Mutating a minibinder against a glutathione binding-like protein

The target, a glutathione binding-like protein from Brevundimonas staleyi (possibly one domain of it): MRGGVSGGHVRRFDLIESGLATQDYLMGNRFTVADAYLFTVLGWMKGFGIDLSRWPKIAAYMRRIEVRPSVAAALEREAAVPSVA

The starting binder, a helical design of 75 residues: SERERRIRLVFIVLEIIADSPEIIERFREEFPEDAEDIRAIASGPDPEPRVRRQARRLGVSEAEVARVYRRLRAQ

Predicted structure:
């Protein structure tokens, strides 16, 4: 239950979920920097253990972005960089 | 309209980032120049110039984004 998703954020994710039901990206059919922001944040929330099963359209959205070549390359670099501990 | 709805979705994302201390701190590491604008947009007293800069980054009309932003803040 812990994981940084408050009641206010649940409502915000519900709105995003509804918006992504009819389009691939936040601004329609084009990947923009707004999607890079959301994708990055969602990746961190998964790392915190937040379950995205409540929002299947958001989960599908993440998978669409993960397979983009530039994003996949960036994810490999992040996984290879040691944490600051 | 559809376009206004999409711009509203983007500002919801910006609010998630700005209202989460752990997220905004990590976001600053990944997008350092954008983090200050996003925090100011979400909580600042006069966000208009920063809203216009983010509209340019998103590739949308600055006037339309400003209108949607003002409506979102009024709610």
């Amino acid at each position: 239950m812990r994981g940084g998703v408050s009641g206010g954020h649940v409502r915000r994710f519900d709105l995003i979920e509804s918006g992504l039901a009819t389009q691939d990206y936040l601004m329609g059919n084009r990947f923009t920097v707004a999607d890079a922001y959301l994708f990055t944040v969602l990746g961190w929330m998964k790392g915190f253990g937040i379950d995205l099963s409540r929002w299947p359209k958001i989960a599908a959205y993440m998978r669409r972005i993960e397979v983009r070549p530039s994003v996949a390359a960036a994810l490999e670099r992040e996984a290879a960089v040691p944490s600051v501990a | 309209s559809e376009r206004e709805r999409r711009i509203r979705l983007v500002f919801i994302v910006l609010e998630i980032i700005a209202d989460s201390p752990e997220i905004i701190e990590r976001f600053r590491e990944e997008f350092p120049e954008d983090a200050e604008d996003i925090r100011a947009i979400a909580s600042g007293p006069d966000p208009e110039p920063r809203v216009r800069r983010q509209a340019r980054r998103l590739g949308v009309s600055e006037a339309e984004v400003a209108r949607v932003y003002r409506r979102l803040r009024a709610q």

The site is largely helical. One stretch of the target presents H9, R12, F13, L15, I16 and G19, a loop adds Q23, L26, M27 and G28, and a mostly nonpolar stretch runs through A34, Y37, L38, T40, V41 and W44. Binder helix 1 reaches all three, while helices 2 to 4 meet the nonpolar stretch. All structures and outcomes here are computed predictions, untested by experiment.

Each variant is made from the template, the best design so far, and compared with it. Mutations always refer to the binder.

Benchmarked against the template, the variant with V13→M, R26→L and R57→N is predicted to bind less well. In the template, binder V13 rests against target L26 and L38, and binder R26 lies on target W44, while R57 only grazes the site. Methionine may be too long, or leucine too short to cover the tryptophan, but the variant has no reliable pose in which to check.

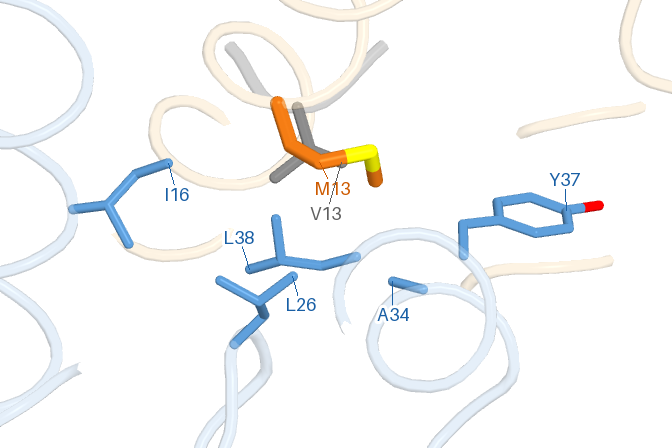
V13→M beside target I16, L26, A34, Y37 and L38, with the old side chain gray, the new one orange and target residues blue. These views use one predicted model apiece and draw its polar contacts as dashes; some don't hold up in repeat predictions, and the text doesn't count them.

The mutations L14→K and L58→R loosen the binder's predicted hold. Binder L14 on helix 1 contacts target Y37, and L58 on helix 4 contacts target A34. The new placement is uncertain, but both mutations bring a charge to nonpolar surface, where shedding water is probably costly.

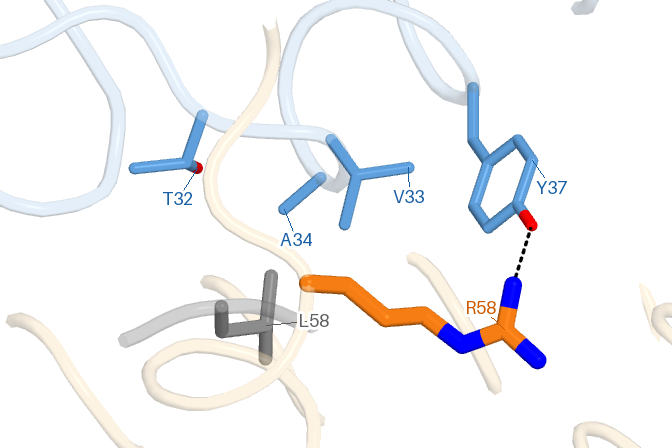
L58→R with target T32, V33, A34 and Y37.

Modelling E15→L, I23→A and I38→T gives a weaker interface, with no dependable pose. The variant gives up the salt bridge from binder E15 to target R12, shortens the helix 2 side chain covering target V41 and W44, and puts a hydroxyl where I38 meets target Y37. Any of these could contribute.

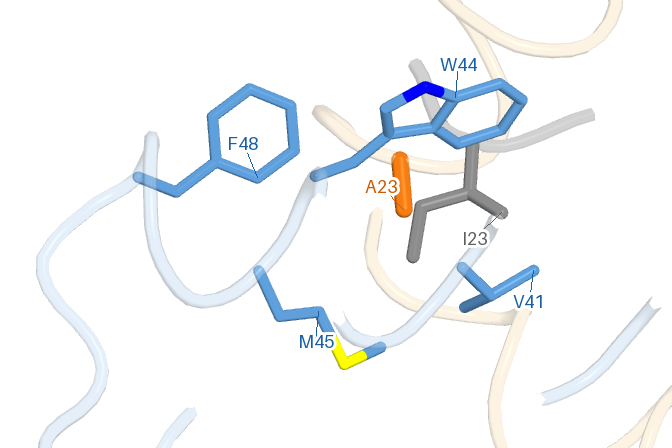
I23→A with target V41, W44, M45 and F48.

F27→L on its own probably makes a worse binder. Binder F27, on helix 2, touches both Y37 and W44 of the target. Leucine is also hydrophobic but lacks the broad, flat ring, so the likely lesson is that this aromatic patch needs more than a greasy side chain. The leucine's own contacts remain unresolved.

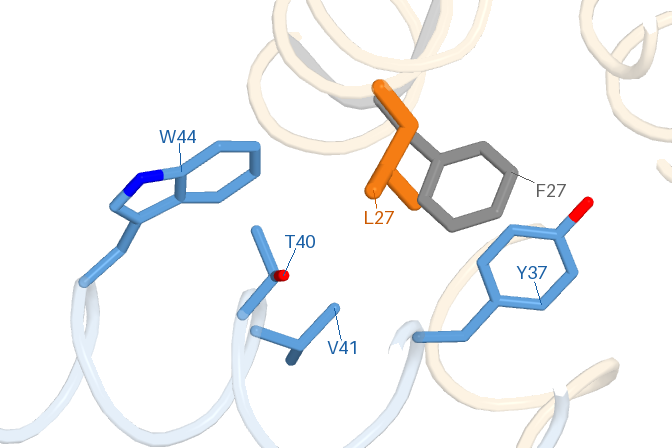
F27→L with target Y37, T40, V41 and W44.

Under I7→F, I12→R, V13→N and I23→L, predicted binding is severely impaired and the pose becomes unclear. Binder I12 normally lies against target R12, L15 and I16, so an arginine here would face a like charge. Asparagine at 13 brings an amide toward two target leucines. Either could outweigh the ring added near target M27 or the reshaped side chain at 23.

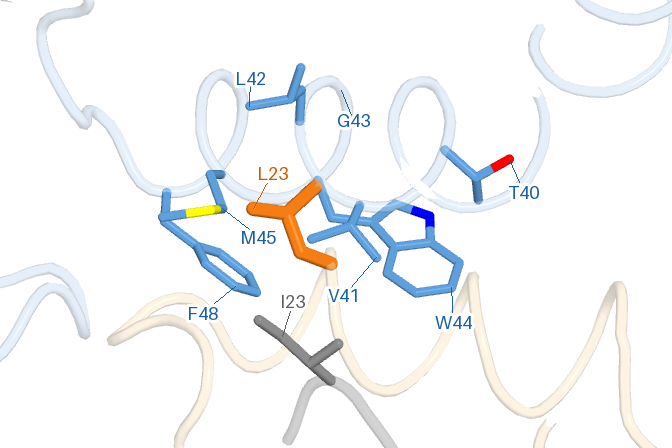
I23→L, overlaid on the template's pose, with target T40, V41, L42, G43, W44, M45 and F48.

The variant carrying V13→L, E22→R, F27→W and R57→N falls below the template in predicted binding. Binder E22 and R57 are peripheral, whereas V13 and F27 sit on the target's nonpolar face. Enlarging both may crowd the interface, although no trustworthy structure emerges to show it.

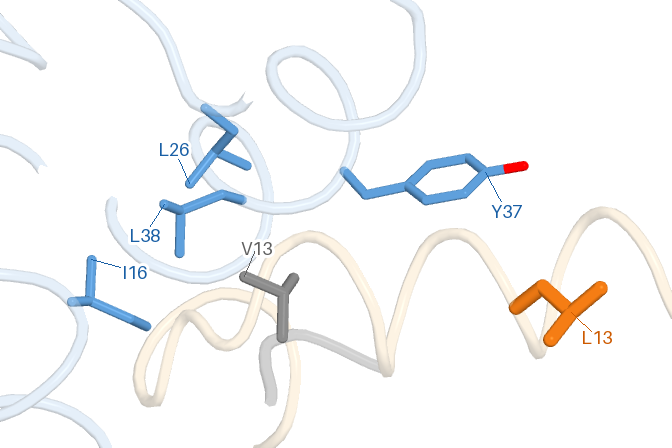
V13→L, overlaid on the template's pose, with target I16, L26, Y37 and L38.

With I16→L, F27→L and L58→Y, the computed hold on the target is looser and the binder's position is uncertain. Binder I16 contacts target H9, R12 and F13, and tyrosine at 58 adds bulk beside target A34. Since F27→L already does worse alone, this result says little about the other two mutations.

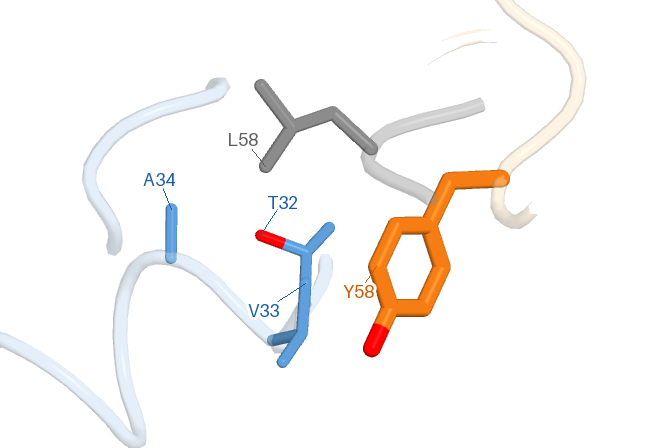
L58→Y, overlaid on the template's pose, with target T32, V33 and A34.

Together, R6→F, L9→S, V13→I and F31→Y are predicted to weaken the interface. Binder R6 hydrogen bonds to target Q23 and lies along M27 and G28, and phenylalanine cannot make that bond. Serine at 9 would leave target G19 less covered. The other mutations enlarge V13 and add a hydroxyl to the ring facing target Y37 and T40. No pose is firm enough to separate these effects.

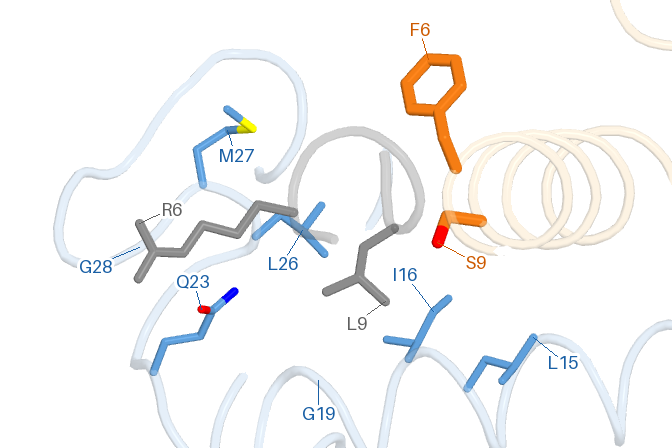
R6→F and L9→S, overlaid on the template's pose, with target L15, I16, G19, Q23, L26, M27 and G28.

The pair R39→L and V60→I probably makes a better binder. In its loop, binder I60 keeps the valine's contact with target M27, and nearby L58 gains one with target V33. The extra carbon may fill out this nonpolar edge. Position 39 on helix 3 has no lasting target contact either way, though it could act through the binder's fold. Both mutations enter the template.

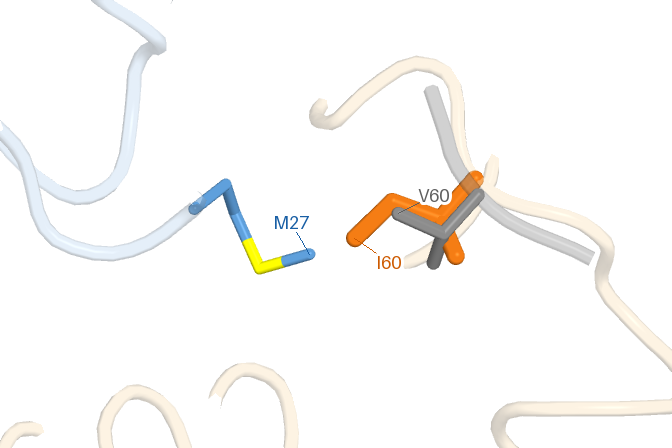
V60→I with target M27.

Binding under L9→Y and I12→V is predicted to be badly impaired, with no settled pose. Binder L9 faces target G19, and because glycine has no side chain, the helices can approach closely there. A tyrosine ring may not fit. The valine, meanwhile, trims the side chain facing target R12, L15 and I16.

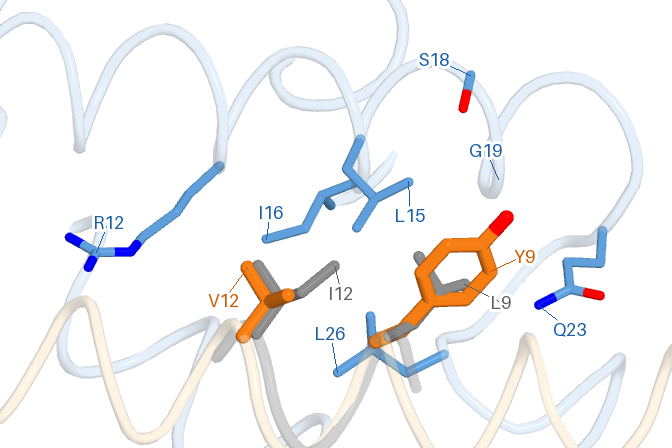
L9→Y and I12→V with target R12, L15, I16, S18, G19, Q23 and L26.

Set against the template, the V13→T and I38→P variant is expected to bind far less well. Threonine keeps valine's shape but offers a hydroxyl to target L26 and L38. Proline replaces a contact with target Y37 and, lacking a backbone NH, may disrupt helix 3. Both explanations are inferences, as the complex is not confidently placed.

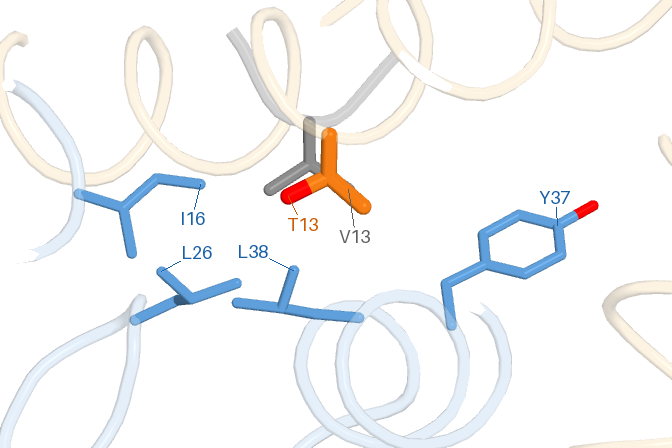
V13→T with target I16, L26, Y37 and L38.

The combination I12→V, I16→L, E30→H and I38→V tightens the predicted hold. Binder V12 keeps the isoleucine's partners, and L16 stays on target H9, R12 and F13 while leaving M45. Binder H30 lies on target T40 as well as W44, whereas V38 now only brushes target Y37. Binder L9 gains target I16 and L26, and binder V13 gains target I16, suggesting that helix 1 settles more snugly.

All four mutations join the template. Both I12→V and I16→L appeared in poorer variants earlier, which shows why a mutation cannot be judged by a group's result.

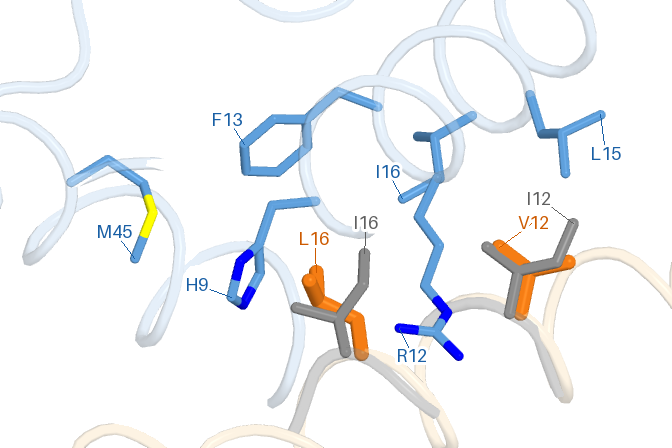
I16→L and I12→V with target H9, R12, F13, L15, I16 and M45.

In the prediction, V12→D and F31→N greatly weaken the interface and leave no clear pose. Aspartate might pair with target R12, but it would also put a charge against target L15 and I16. Asparagine removes the binder's loop ring from target Y37 and T40. Lost nonpolar contact plausibly explains the drop.

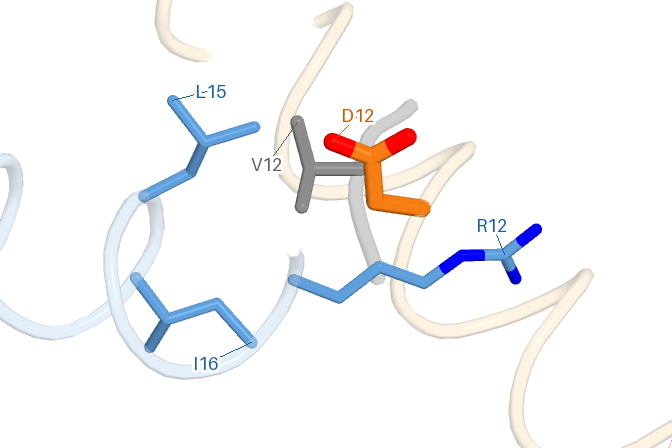
V12→D with target R12, L15 and I16.

L16→H, I23→V, H30→N and L58→V probably make a much worse binder. Histidine adds polarity near target F13, valine shortens the reach toward target V41, M45 and F48, and asparagine removes a ring from target T40 and W44. Position 58 also shrinks beside target A34. With the new arrangement unresolved, no single mutation can be blamed.

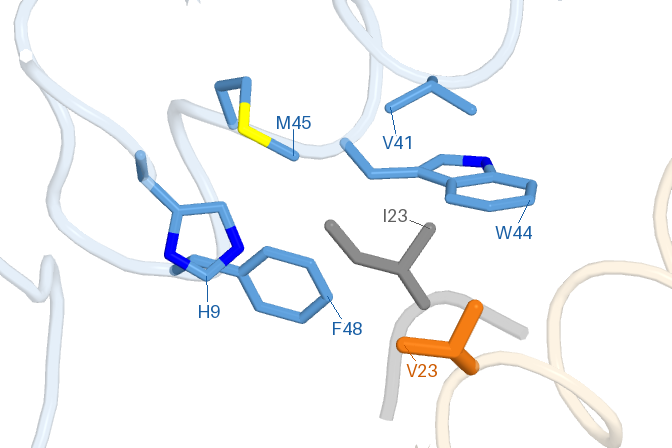
I23→V, overlaid on the template's pose, with target H9, V41, W44, M45 and F48.

With L9→W, D19→E, I23→L and G59→A, computed binding is sharply impaired. Binder L9 now nestles among target I16, G19 and L26, where tryptophan, like tyrosine before it, may be too large. The remaining mutations lengthen the acid paired with target R12, move the branch point at 23 and stiffen a binder loop. The pose is too uncertain to test these ideas.

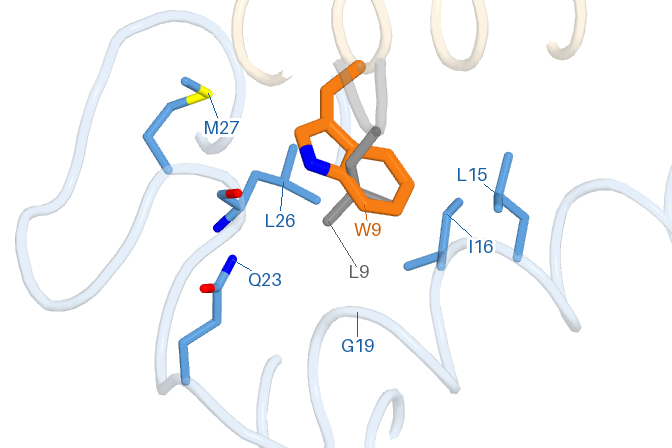
L9→W with target L15, I16, G19, Q23, L26 and M27.

Compared with the template, the Q54→I variant comes out ahead in predicted binding. On helix 4, the glutamine only skims target Y37, and the isoleucine has no consistent target contact in this model. Elsewhere, binder I7 comes to rest on target M27. The mutation earns the credit and is kept, but its own contacts do not explain the gain.

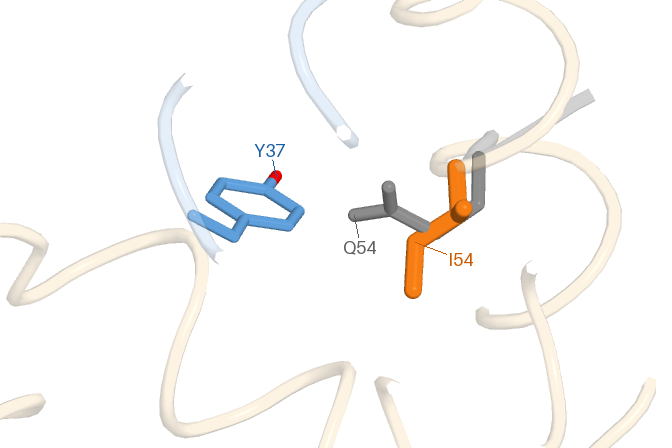
Q54→I with target Y37.

Introducing D19→S, L58→V and V65→A gives a tighter modelled hold. Binder S19 trades a salt bridge with target R12 for a hydrogen bond to target H9. Binder V58 contacts target T32 and A34, giving up V33 and a backbone hydrogen bond to target R30. Position 65 on helix 5 makes no stable target contact.

Binder I23 also gains contact with target F48, but binder E15 loses its salt bridge, L16 leaves target H9 and I17 leaves target V41. These mixed changes do not clearly account for the improvement. All three mutations pass into the template.

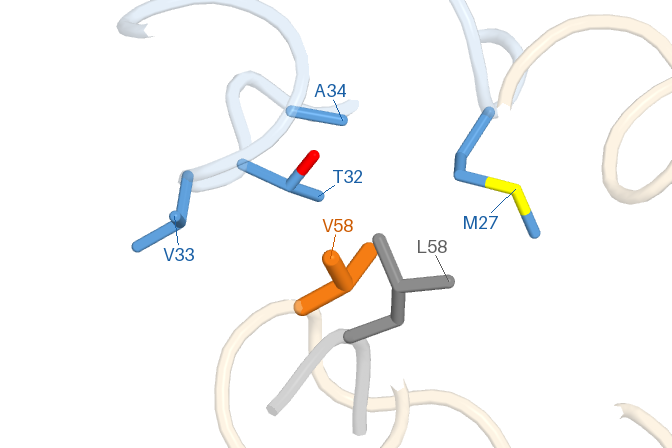
L58→V with target M27, T32, V33 and A34.

The set V10→A, V38→L, V58→L and I60→V is predicted to weaken the interface greatly. Binder A10 loses target A34, both A10 and V60 scarcely reach target M27, and binder I7 loses M27 too. Binder L14 leaves target Y37, and I23 leaves target V41. In return, binder L38 meets target Y37, L16 meets target V41, and L58 regains the backbone bond to target R30. These gains apparently cannot offset the losses, notably around M27. The template stays unchanged.

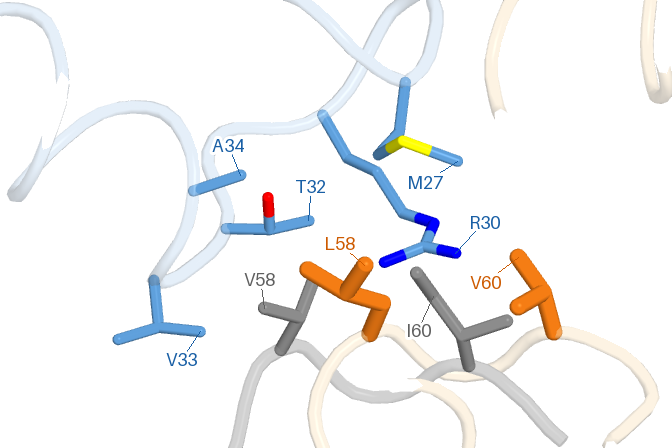
V58→L and I60→V with target M27, R30, T32, V33 and A34.

The best design overall carries I12→V, I16→L, D19→S, E30→H, I38→V, R39→L, Q54→I, L58→V, V60→I and V65→A. It is predicted to bind far better than the start, with a confidently modelled interface in which binder I54 does contact target Y37.

Its sequence: SERERRIRLVFVVLELIASSPEIIERFREHFPEDAEDVLAIASGPDPEPRVRRIARRVGISEAEAARVYRRLRAQ

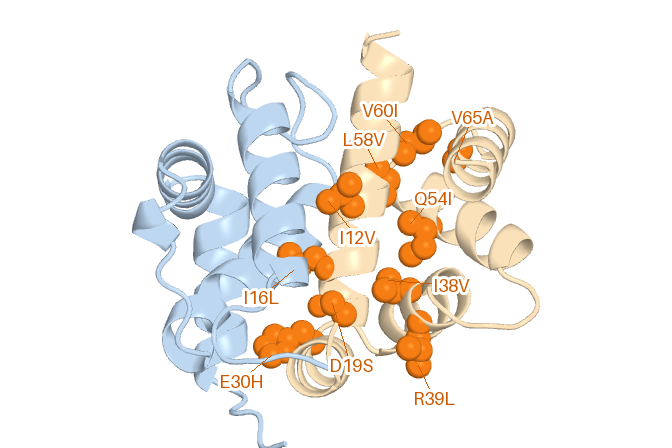
The whole final complex, with the target pale blue, the binder pale orange and side chains that differ from the start as orange spheres.

For this target, the predictions favor a closely fitted, mostly nonpolar interface. Binder helix 1 carries much of it with aliphatic side chains: L9 over target G19, V12 against target L15 and I16, V13 against target I16, L26 and L38, L14 on target Y37, and L16 on target R12 and F13. Binder I7, V10 and I60 surround target M27, with V58 beside target T32 and A34.

On the target's aromatic patch, the predictions favor rings at binder 27, 30 and 31 against target Y37, T40 and W44, and isoleucine at 23 against target V41, M45 and F48. Hydrogen bonds complete the interface, from binder R5 and R6 to target Q23, S19 to target H9, and D34 to target Y37. The starting salt bridges to target R12 appear dispensable.

The predictions disfavor large rings at binder 9, charges at 12 or 14, replacing V13 or I23, proline in helix 3, and shorter side chains around target M27. Those warnings come from combined mutations and remain tentative. Only two preferences rest on single mutations: phenylalanine over leucine at 27, and isoleucine over glutamine at 54.